Fitting a nanobody to an acidic loop of a Leminorella DUF1488 protein

How does a binder grip a surface that mixes negative charge with hydrophobic side chains? Carboxylates are costly to take out of water unless they find polar partners, while aromatic and aliphatic groups call for close nonpolar packing. The site considered here, on a DUF1488 domain-containing protein from Leminorella, has both, and the binder is a nanobody (VHH). All structures are models, so every effect on binding described below is a prediction and not a measurement.

Target sequence, possibly one domain of the protein: MNQAILFSEGERWDENYSGVYVVAFVSGFQINCCVTRRFLMQRFADAGDPESCLSLFKRHRWDLEEELVARIEDQDFNADGWIVI

Starting nanobody: QVQLQESGGGLVQAGESLRLSCAASGGTFSIIQMGWFRQAPGKEREFVASIFIKSGKTYAMDFVKGRFTISRDNSKNTLYLQMNSLKPEDTAVYYCAAATLRGIGVEEENYAYWGQGTQVTVSS

Folding the sequences together gives this model.
């Protein structure tokens, strides 16, 4: 896929998926993304409350965006059209 | 543009099975998700099931879970809905729909392309 993928700077906690929400822009279209607490706990031992998850996301943003890019390129959307890892 | 054509509808008895088909043609390279909706007389059109083209992941509403199976034949560019254990309340016009990155999900507004519909009538 030859599409540029850019992410928003305004990450925030999402109660529905219990994770860090960010928006990806793919060819000008918005795709909702969430990096769950479960994923953060599995990858980094220090994930717990929403603030710790947001901190982990900010510190590891480059690597986490690479995970999201891979899922977007695989078009691995859930039923609601979100990328949830 | 993308064109969708449903077939396979008809009149069946309660408890019987029916398989709907949807042939897709035109510029189908942009399609991310395909799905089935239905509209019973006097009701709004409702989501039934969807499949994501690349991942193969499927989703179906609880009211058809275990009875309806959505699938797709990539070589024929054809979407299917296998409907088993049909009930009179399944009587509706069934629509094939396709979505692009413009909108993805389970809402009618997420789908950019629509077929004309095929009637399914289930008598008791």
């Amino acid at each position: 896929m030859n599409q540029a993928i850019l992410f928003s700077e305004g990450e925030r906690w999402d109660e529905n998926y219990s994770g860090v929400y960010v928006v990806a822009f793919v060819s000008g279209f918005q795709i909702n993304c969430c990096v769950t607490r479960r994923f953060l706990m599995q990858r980094f031992a220090d994930a717990g409350d929403p603030e710790s998850c947001l901190s982990l996301f900010k510190r590891h943003r480059w690597d986490l965006e690479e995970e999201l890019v891979a899922r977007i390129e695989d078009q691995d959307f859930n039923a609601d059209g979100w990328i949830v890892i | 543009q993308v064109q969708l054509q449903e077939s396979g509808g008809g009149l069946v008895q309660a408890g019987e099975s029916l398989r709907l088909s949807c042939a897709a043609s035109g510029g189908t390279f942009s399609i991310i998700q395909m799905g089935w909706f239905r509209q019973a007389p006097g009701k709004e059109r409702e989501f039934v099931a969807s499949i994501f083209i690349k991942s193969g992941k499927t989703y179906a509403m609880d009211f058809v879970k275990g009875r309806f199976t959505i699938s797709r034949d990539n070589s024929k560019n054809t979407l299917y809905l296998q409907m088993n254990s049909l009930k009179p309340e399944d009587t509706a016009v069934y629509y094939c729909a396709a979505a692009t990155l413009r909108g993805i999900g389970v809402e009618e507004e997420n789908y950019a392309y629509w077929g004309q519909g095929t009637q399914v009538t289930v008598s008791s």

Residues are numbered sequentially along each chain, not by an antibody scheme. On the target, helical Glu73 and Asp74 lead into a loop of Gln75, Asp76, Phe77, Asn78, Ala79, Asp80 and Gly81, while strands contribute Val26, Phe29 and Ile31. The nanobody meets this surface with Ile32 from CDR1, with Phe52, Lys54, Lys57 and Tyr59 from CDR2, and with Leu101, Arg102, Ile104 and Val106 from CDR3. Each design makes one replacement in the template, meaning the best design so far, and is compared with it. The starting nanobody is the first template.

The first design, p.Gly105Arg, comes out far behind in the prediction. In the template, this CDR3 glycine only grazes the target's Ala79, Asp80 and Gly81. With arginine, the complex cannot be modelled with confidence. A positive charge near Asp80 looks attractive, but there may be no room for a side chain, or CDR3 may need a backbone shape that glycine adopts most easily.

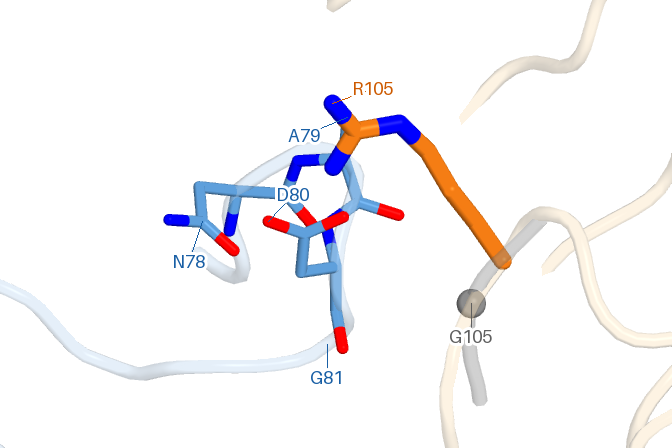
The p.Gly105Arg variant laid onto the template's pose near target Asn78, Ala79, Asp80 and Gly81, with the old side chain gray, the new one orange and target residues blue. The close-ups each come from a single predicted structure, whose polar contacts are dashed; the text counts only contacts that most of the models share.

In CDR1, p.Ile32Tyr is predicted to be strongly deleterious. Isoleucine rests against the target's Phe77, whereas the tyrosine design finds no reliable binding arrangement. Two aromatic rings can pack well together, but only if both fit, and a plausible reading is that tyrosine is too bulky here.

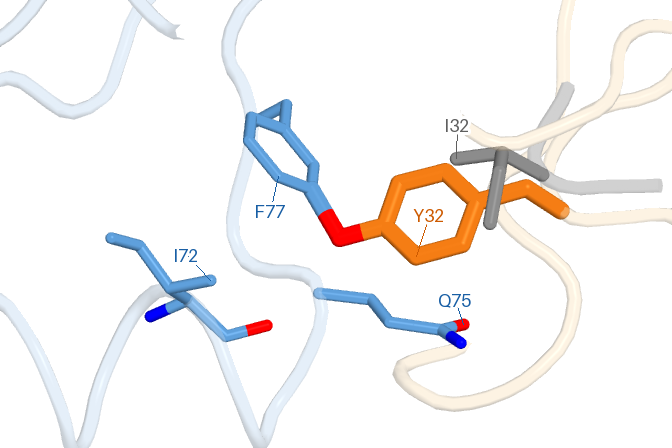
The p.Ile32Tyr replacement with target Ile72, Gln75 and Phe77.

With p.Phe52Leu, predicted affinity is lower. The template's CDR2 phenylalanine lies against the target's Phe77 and Asn78, and with leucine the placement of the nanobody becomes uncertain. Leucine keeps the hydrophobic character but gives up the broad, flat ring, which suggests that shape matters at this position. Phe52 stays.

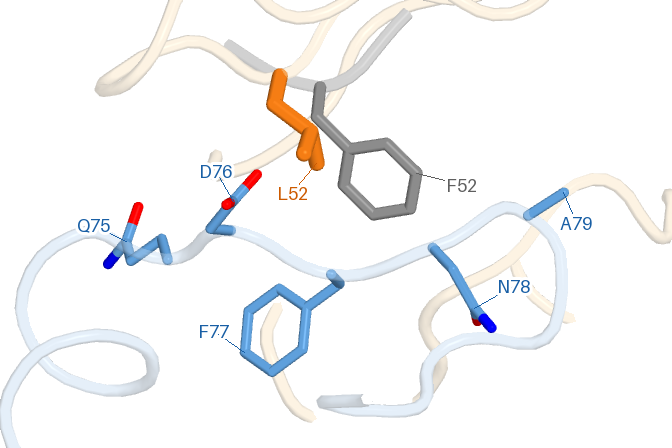
The p.Phe52Leu replacement beside the target segment from Gln75 to Ala79.

The design p.Ile32Phe falls far behind the template in the prediction. In place of isoleucine's contact with target Phe77, there is again no dependable model of the complex. Phenylalanine is tyrosine without the hydroxyl, so the ring itself is the likely difficulty for both.

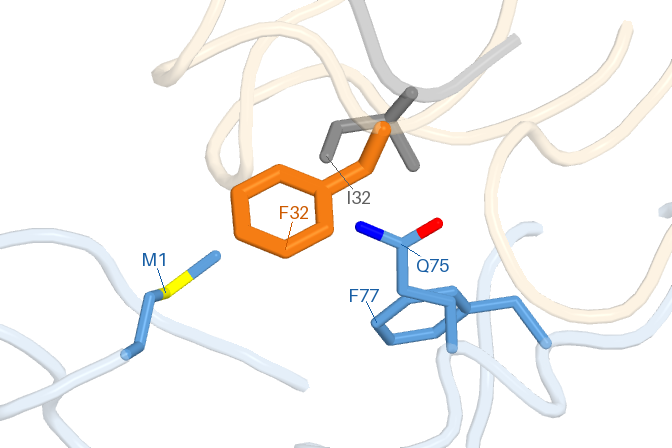
The p.Ile32Phe replacement with target Met1, Gln75 and Phe77.

At the same position, p.Ile32Val is predicted to be neutral. Valine, one carbon smaller, leans on the target's Gln75 instead of Phe77, and the nanobody's Leu101 picks up a contact with Phe77. The interface seems able to adjust around a slightly smaller branched side chain, but with no net gain the template keeps isoleucine.

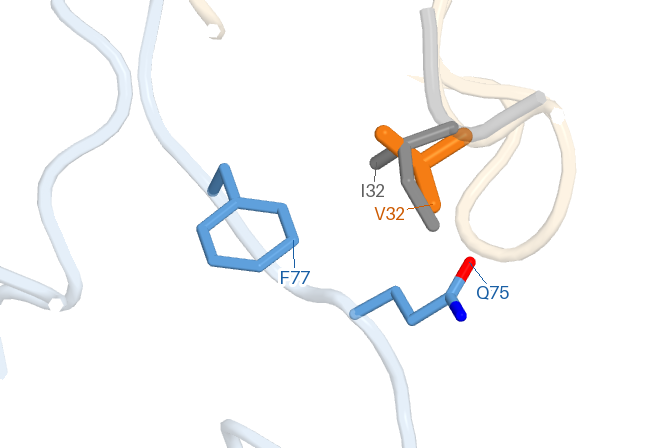
The p.Ile32Val replacement with target Gln75 and Phe77.

In CDR3, p.Val106Asn leaves predicted affinity essentially unchanged. Valine packs against the target's Ala79, while asparagine engages that residue through a hydrogen bond between the two backbones. Such a bond makes no use of the new side-chain amide. One modest interaction appears to be traded for another, and the replacement is not kept.

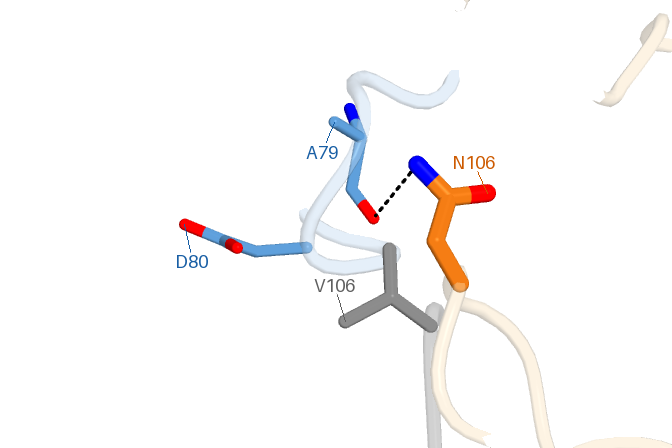
The p.Val106Asn replacement with target Ala79 and Asp80.

The design p.Val106Arg comes out ahead in the prediction. Arginine preserves valine's packing on target Ala79 and adds a salt bridge to Asp80. Its hydrocarbon stem can serve as a nonpolar surface while its charged tip reaches the carboxylate. Since uncharged asparagine makes no difference here, the charge pair is the likely source of the gain. This design becomes the template, and Arg106 is carried forward.

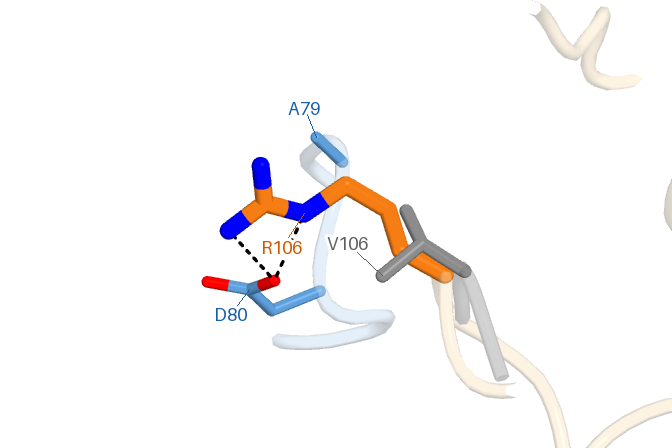
The p.Val106Arg replacement with target Ala79 and Asp80.

On the new template, p.Leu101Tyr comes out level in the prediction. Leucine at this CDR3 position touches the target's Phe29, and tyrosine spreads across Val26, Phe29, Ile31 and Phe77. Elsewhere, the nanobody's Lys54 and Ser55 gain hydrogen bonds with target Gln75, and Lys57 packs against Asp76, but Ile32 loses its contact with Phe77. That loss may offset the gains, and a longer list of contacts need not mean tighter predicted binding. Leu101 stays.

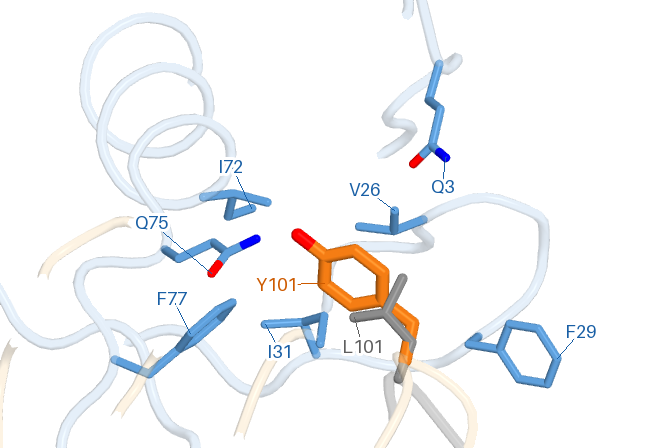
The p.Leu101Tyr replacement with target Gln3, Val26, Phe29, Ile31, Ile72, Gln75 and Phe77.

Made again, now alongside Arg106, p.Ile32Phe gives a much lower predicted affinity. In this template isoleucine lies against both Gln75 and Phe77 of the target, and phenylalanine once more yields no trustworthy complex. The added salt bridge apparently cannot make up for a poor fit in CDR1.

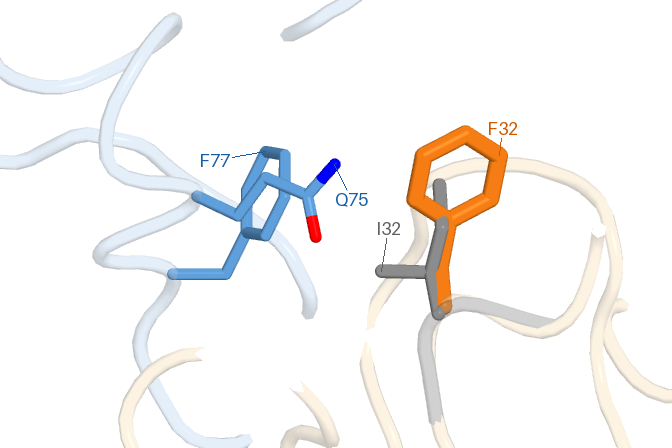
The p.Ile32Phe variant laid onto the template's pose, with target Gln75 and Phe77.

The prediction for p.Tyr111Phe is neutral. Neither ring at this CDR3 position makes a persistent contact with the target, so removing the hydroxyl presumably takes nothing from the interface. The template keeps tyrosine.

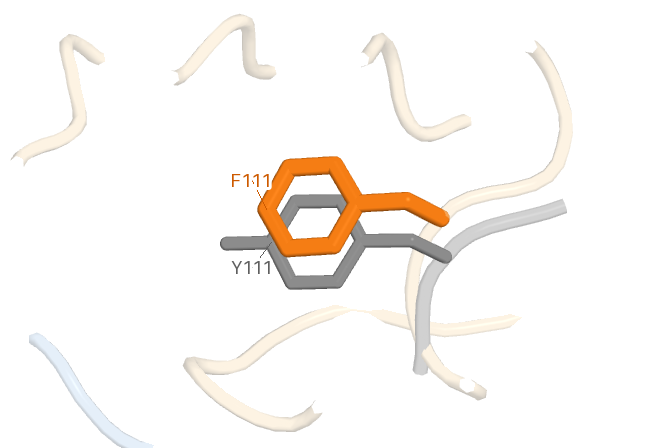
The p.Tyr111Phe replacement, with no target residue near enough to be drawn.

In CDR2, p.Tyr59Ile is predicted to be highly deleterious. The template's tyrosine hydrogen-bonds to the backbone of target Phe77 and packs against Asn78 and Ala79. Isoleucine retains only the Ala79 contact. The nanobody's Lys57 takes up a hydrogen bond to the Phe77 backbone, but this does not rescue the design. Tyrosine probably suits the loop because it offers a flat surface and a polar group together, although this replacement cannot separate the two roles.

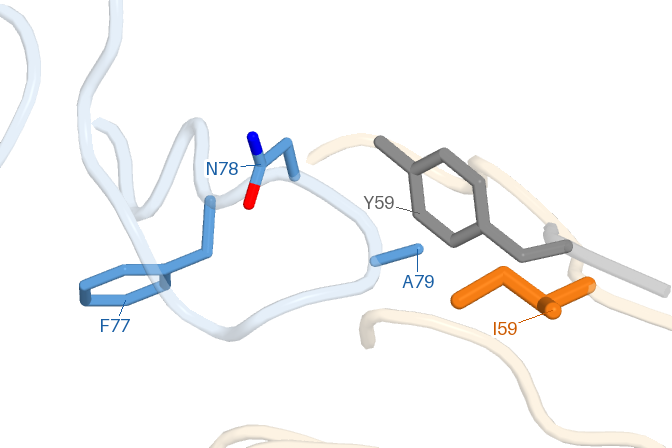
The p.Tyr59Ile replacement with target Phe77, Asn78 and Ala79.

With p.Gly105Phe, the design lands far behind in the prediction. Glycine's light approach to target Ala79, Asp80 and Gly81 gives way to a complex with no well-defined arrangement. A charged side chain and an aromatic one now share this outcome, which points to crowding or backbone geometry more than to charge. Small side chains remain untested here.

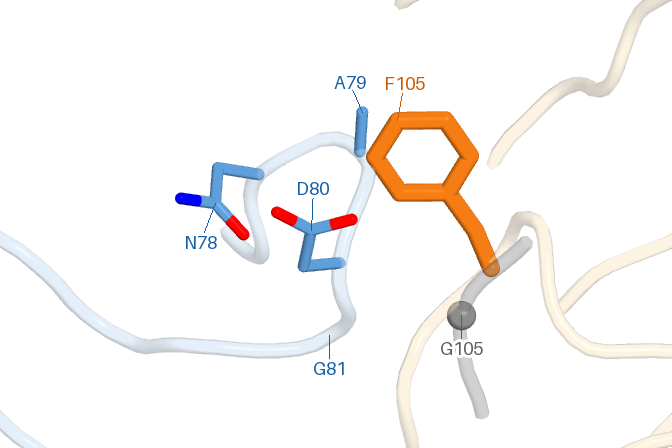
The p.Gly105Phe variant laid onto the template's pose, with target Asn78, Ala79, Asp80 and Gly81.

Predicted affinity is far lower with p.Ile32Trp. Where isoleucine sits against target Gln75 and Phe77, the largest aromatic side chain leaves the nanobody without a credible placement. Tyrosine, phenylalanine and tryptophan all behave alike while valine is tolerated, a pattern consistent with a tight space that takes only a compact side chain.

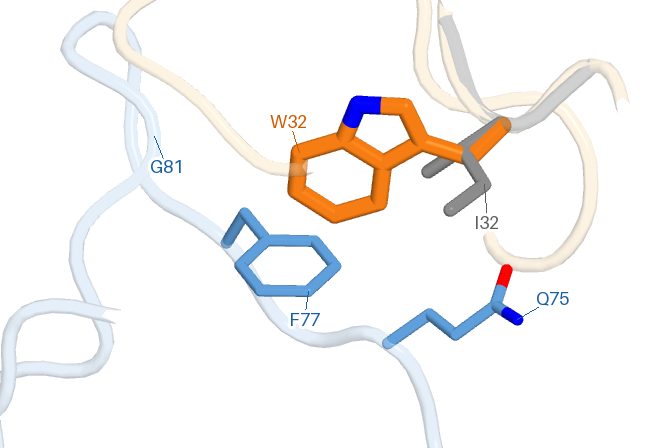
The p.Ile32Trp variant laid onto the template's pose, with target Gln75, Phe77 and Gly81.

The CDR2 replacement p.Ser55Ala makes no real difference to the prediction. Serine and alanine both merely brush the target's Asp74, Gln75 and Asp76. The hydroxyl seems to contribute little in this template, despite its polar neighbours, and serine is retained.

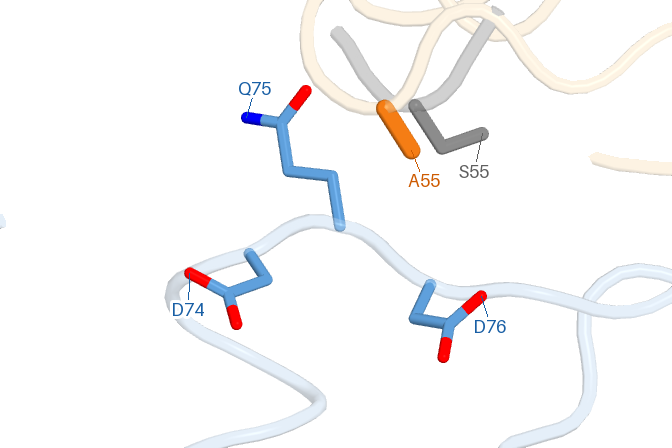
The p.Ser55Ala replacement with target Asp74, Gln75 and Asp76.

One position earlier, p.Lys54Ile is predicted to be deleterious. Lysine packs against target Asp74 and Gln75 and hydrogen-bonds to the backbone of Glu73. Isoleucine keeps the packing but loses the bond. The end of a helix exposes backbone carbonyls, and this one is also acidic, so the loss of a positively charged donor is a reasonable explanation. Lys54 stays.

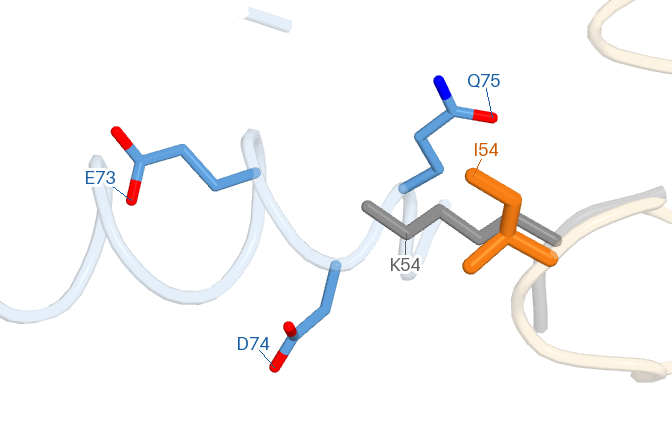
The p.Lys54Ile replacement with target Glu73, Asp74 and Gln75.

The design p.Arg102Ile comes out behind in the prediction. Both side chains at this CDR3 position pack against the target's Phe29, so the contacts alone do not explain the difference. Arginine's flat, charged end may lie more favorably on an aromatic ring, or its charge may suit the acidic target, but both ideas are conjecture. The template keeps Arg102.

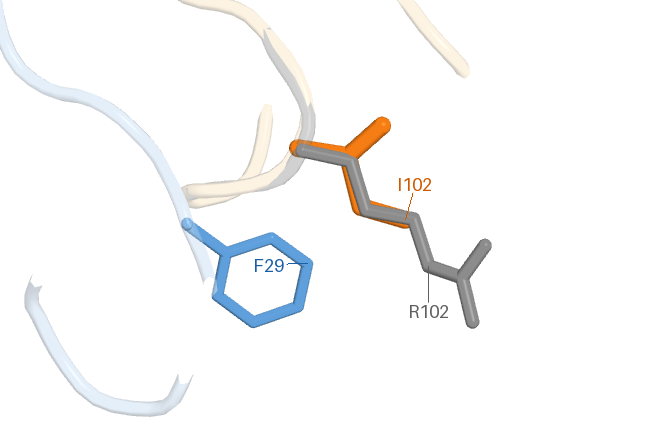
The p.Arg102Ile replacement with target Phe29.

In CDR3, p.Ala99Gly is predicted to be beneficial. Neither alanine nor glycine here has a lasting contact with the target. The change appears further along the loop, where the nanobody's Arg106 exchanges its packing on target Ala79 for a backbone-to-backbone hydrogen bond with it. Glycine may let CDR3 settle differently, though the contacts do not establish why this helps. The replacement is kept.

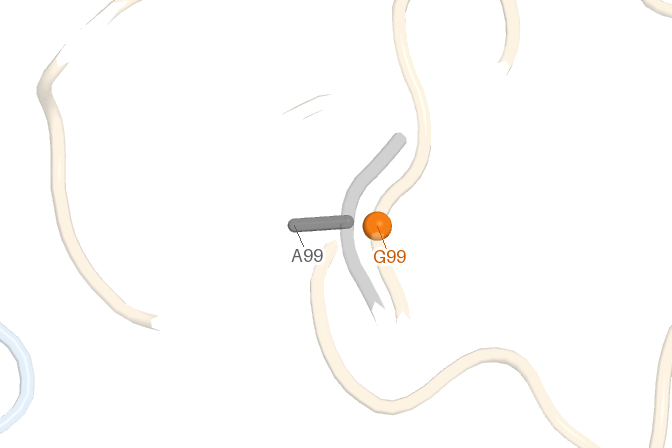
The p.Ala99Gly replacement, with no target residue close enough to appear.

The best design overall is therefore p.Ala99Gly + p.Val106Arg. It comes out far ahead of the starting nanobody in the prediction, although its modelled interface carries only moderate confidence.

Final nanobody: QVQLQESGGGLVQAGESLRLSCAASGGTFSIIQMGWFRQAPGKEREFVASIFIKSGKTYAMDFVKGRFTISRDNSKNTLYLQMNSLKPEDTAVYYCAAGTLRGIGREEENYAYWGQGTQVTVSS

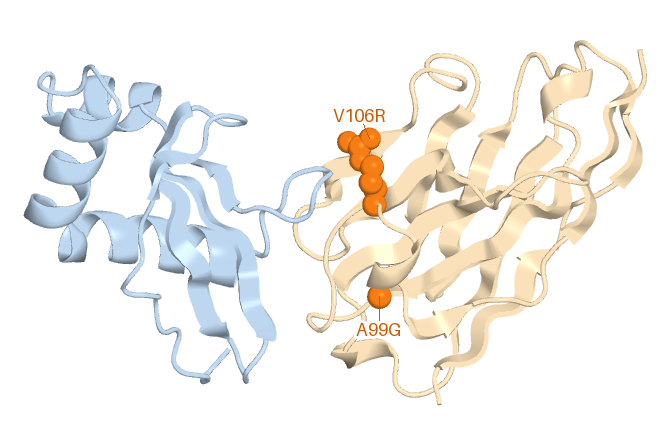
The whole final complex, with the target pale blue, the nanobody pale orange and the side chains that differ from the start shown as orange spheres.

What does this target want from a binder? The predictions favor close packing on its Gln75 to Gly81 loop, with positive charges beside the acidic residues. In the nanobody, that means aromatic Phe52 against target Phe77, and Tyr59 lying on Asn78 and Ala79 while bonding to the Phe77 backbone. Position 32, against Gln75 in the final model, suits a compact branched residue, isoleucine or valine. Lys54 supplies a donor for the Glu73 backbone, and Arg106 pairs with Asp80. Lys57, which forms a salt bridge with Asp76, and Ile104, which rests on Phe77 and Gly81, also belong to the modelled interface, but neither is tested by replacement.

At the target's Phe29, the predictions prefer arginine to isoleucine at nanobody position 102 and accept leucine or tyrosine at 101. They also favor glycine over alanine at 99, away from direct contact, and are indifferent to the hydroxyls at 55 and 111. They argue against aromatic rings at 32, large side chains in place of Gly105, and the aliphatic substitutes tried for Phe52, Lys54, Tyr59 and Arg102.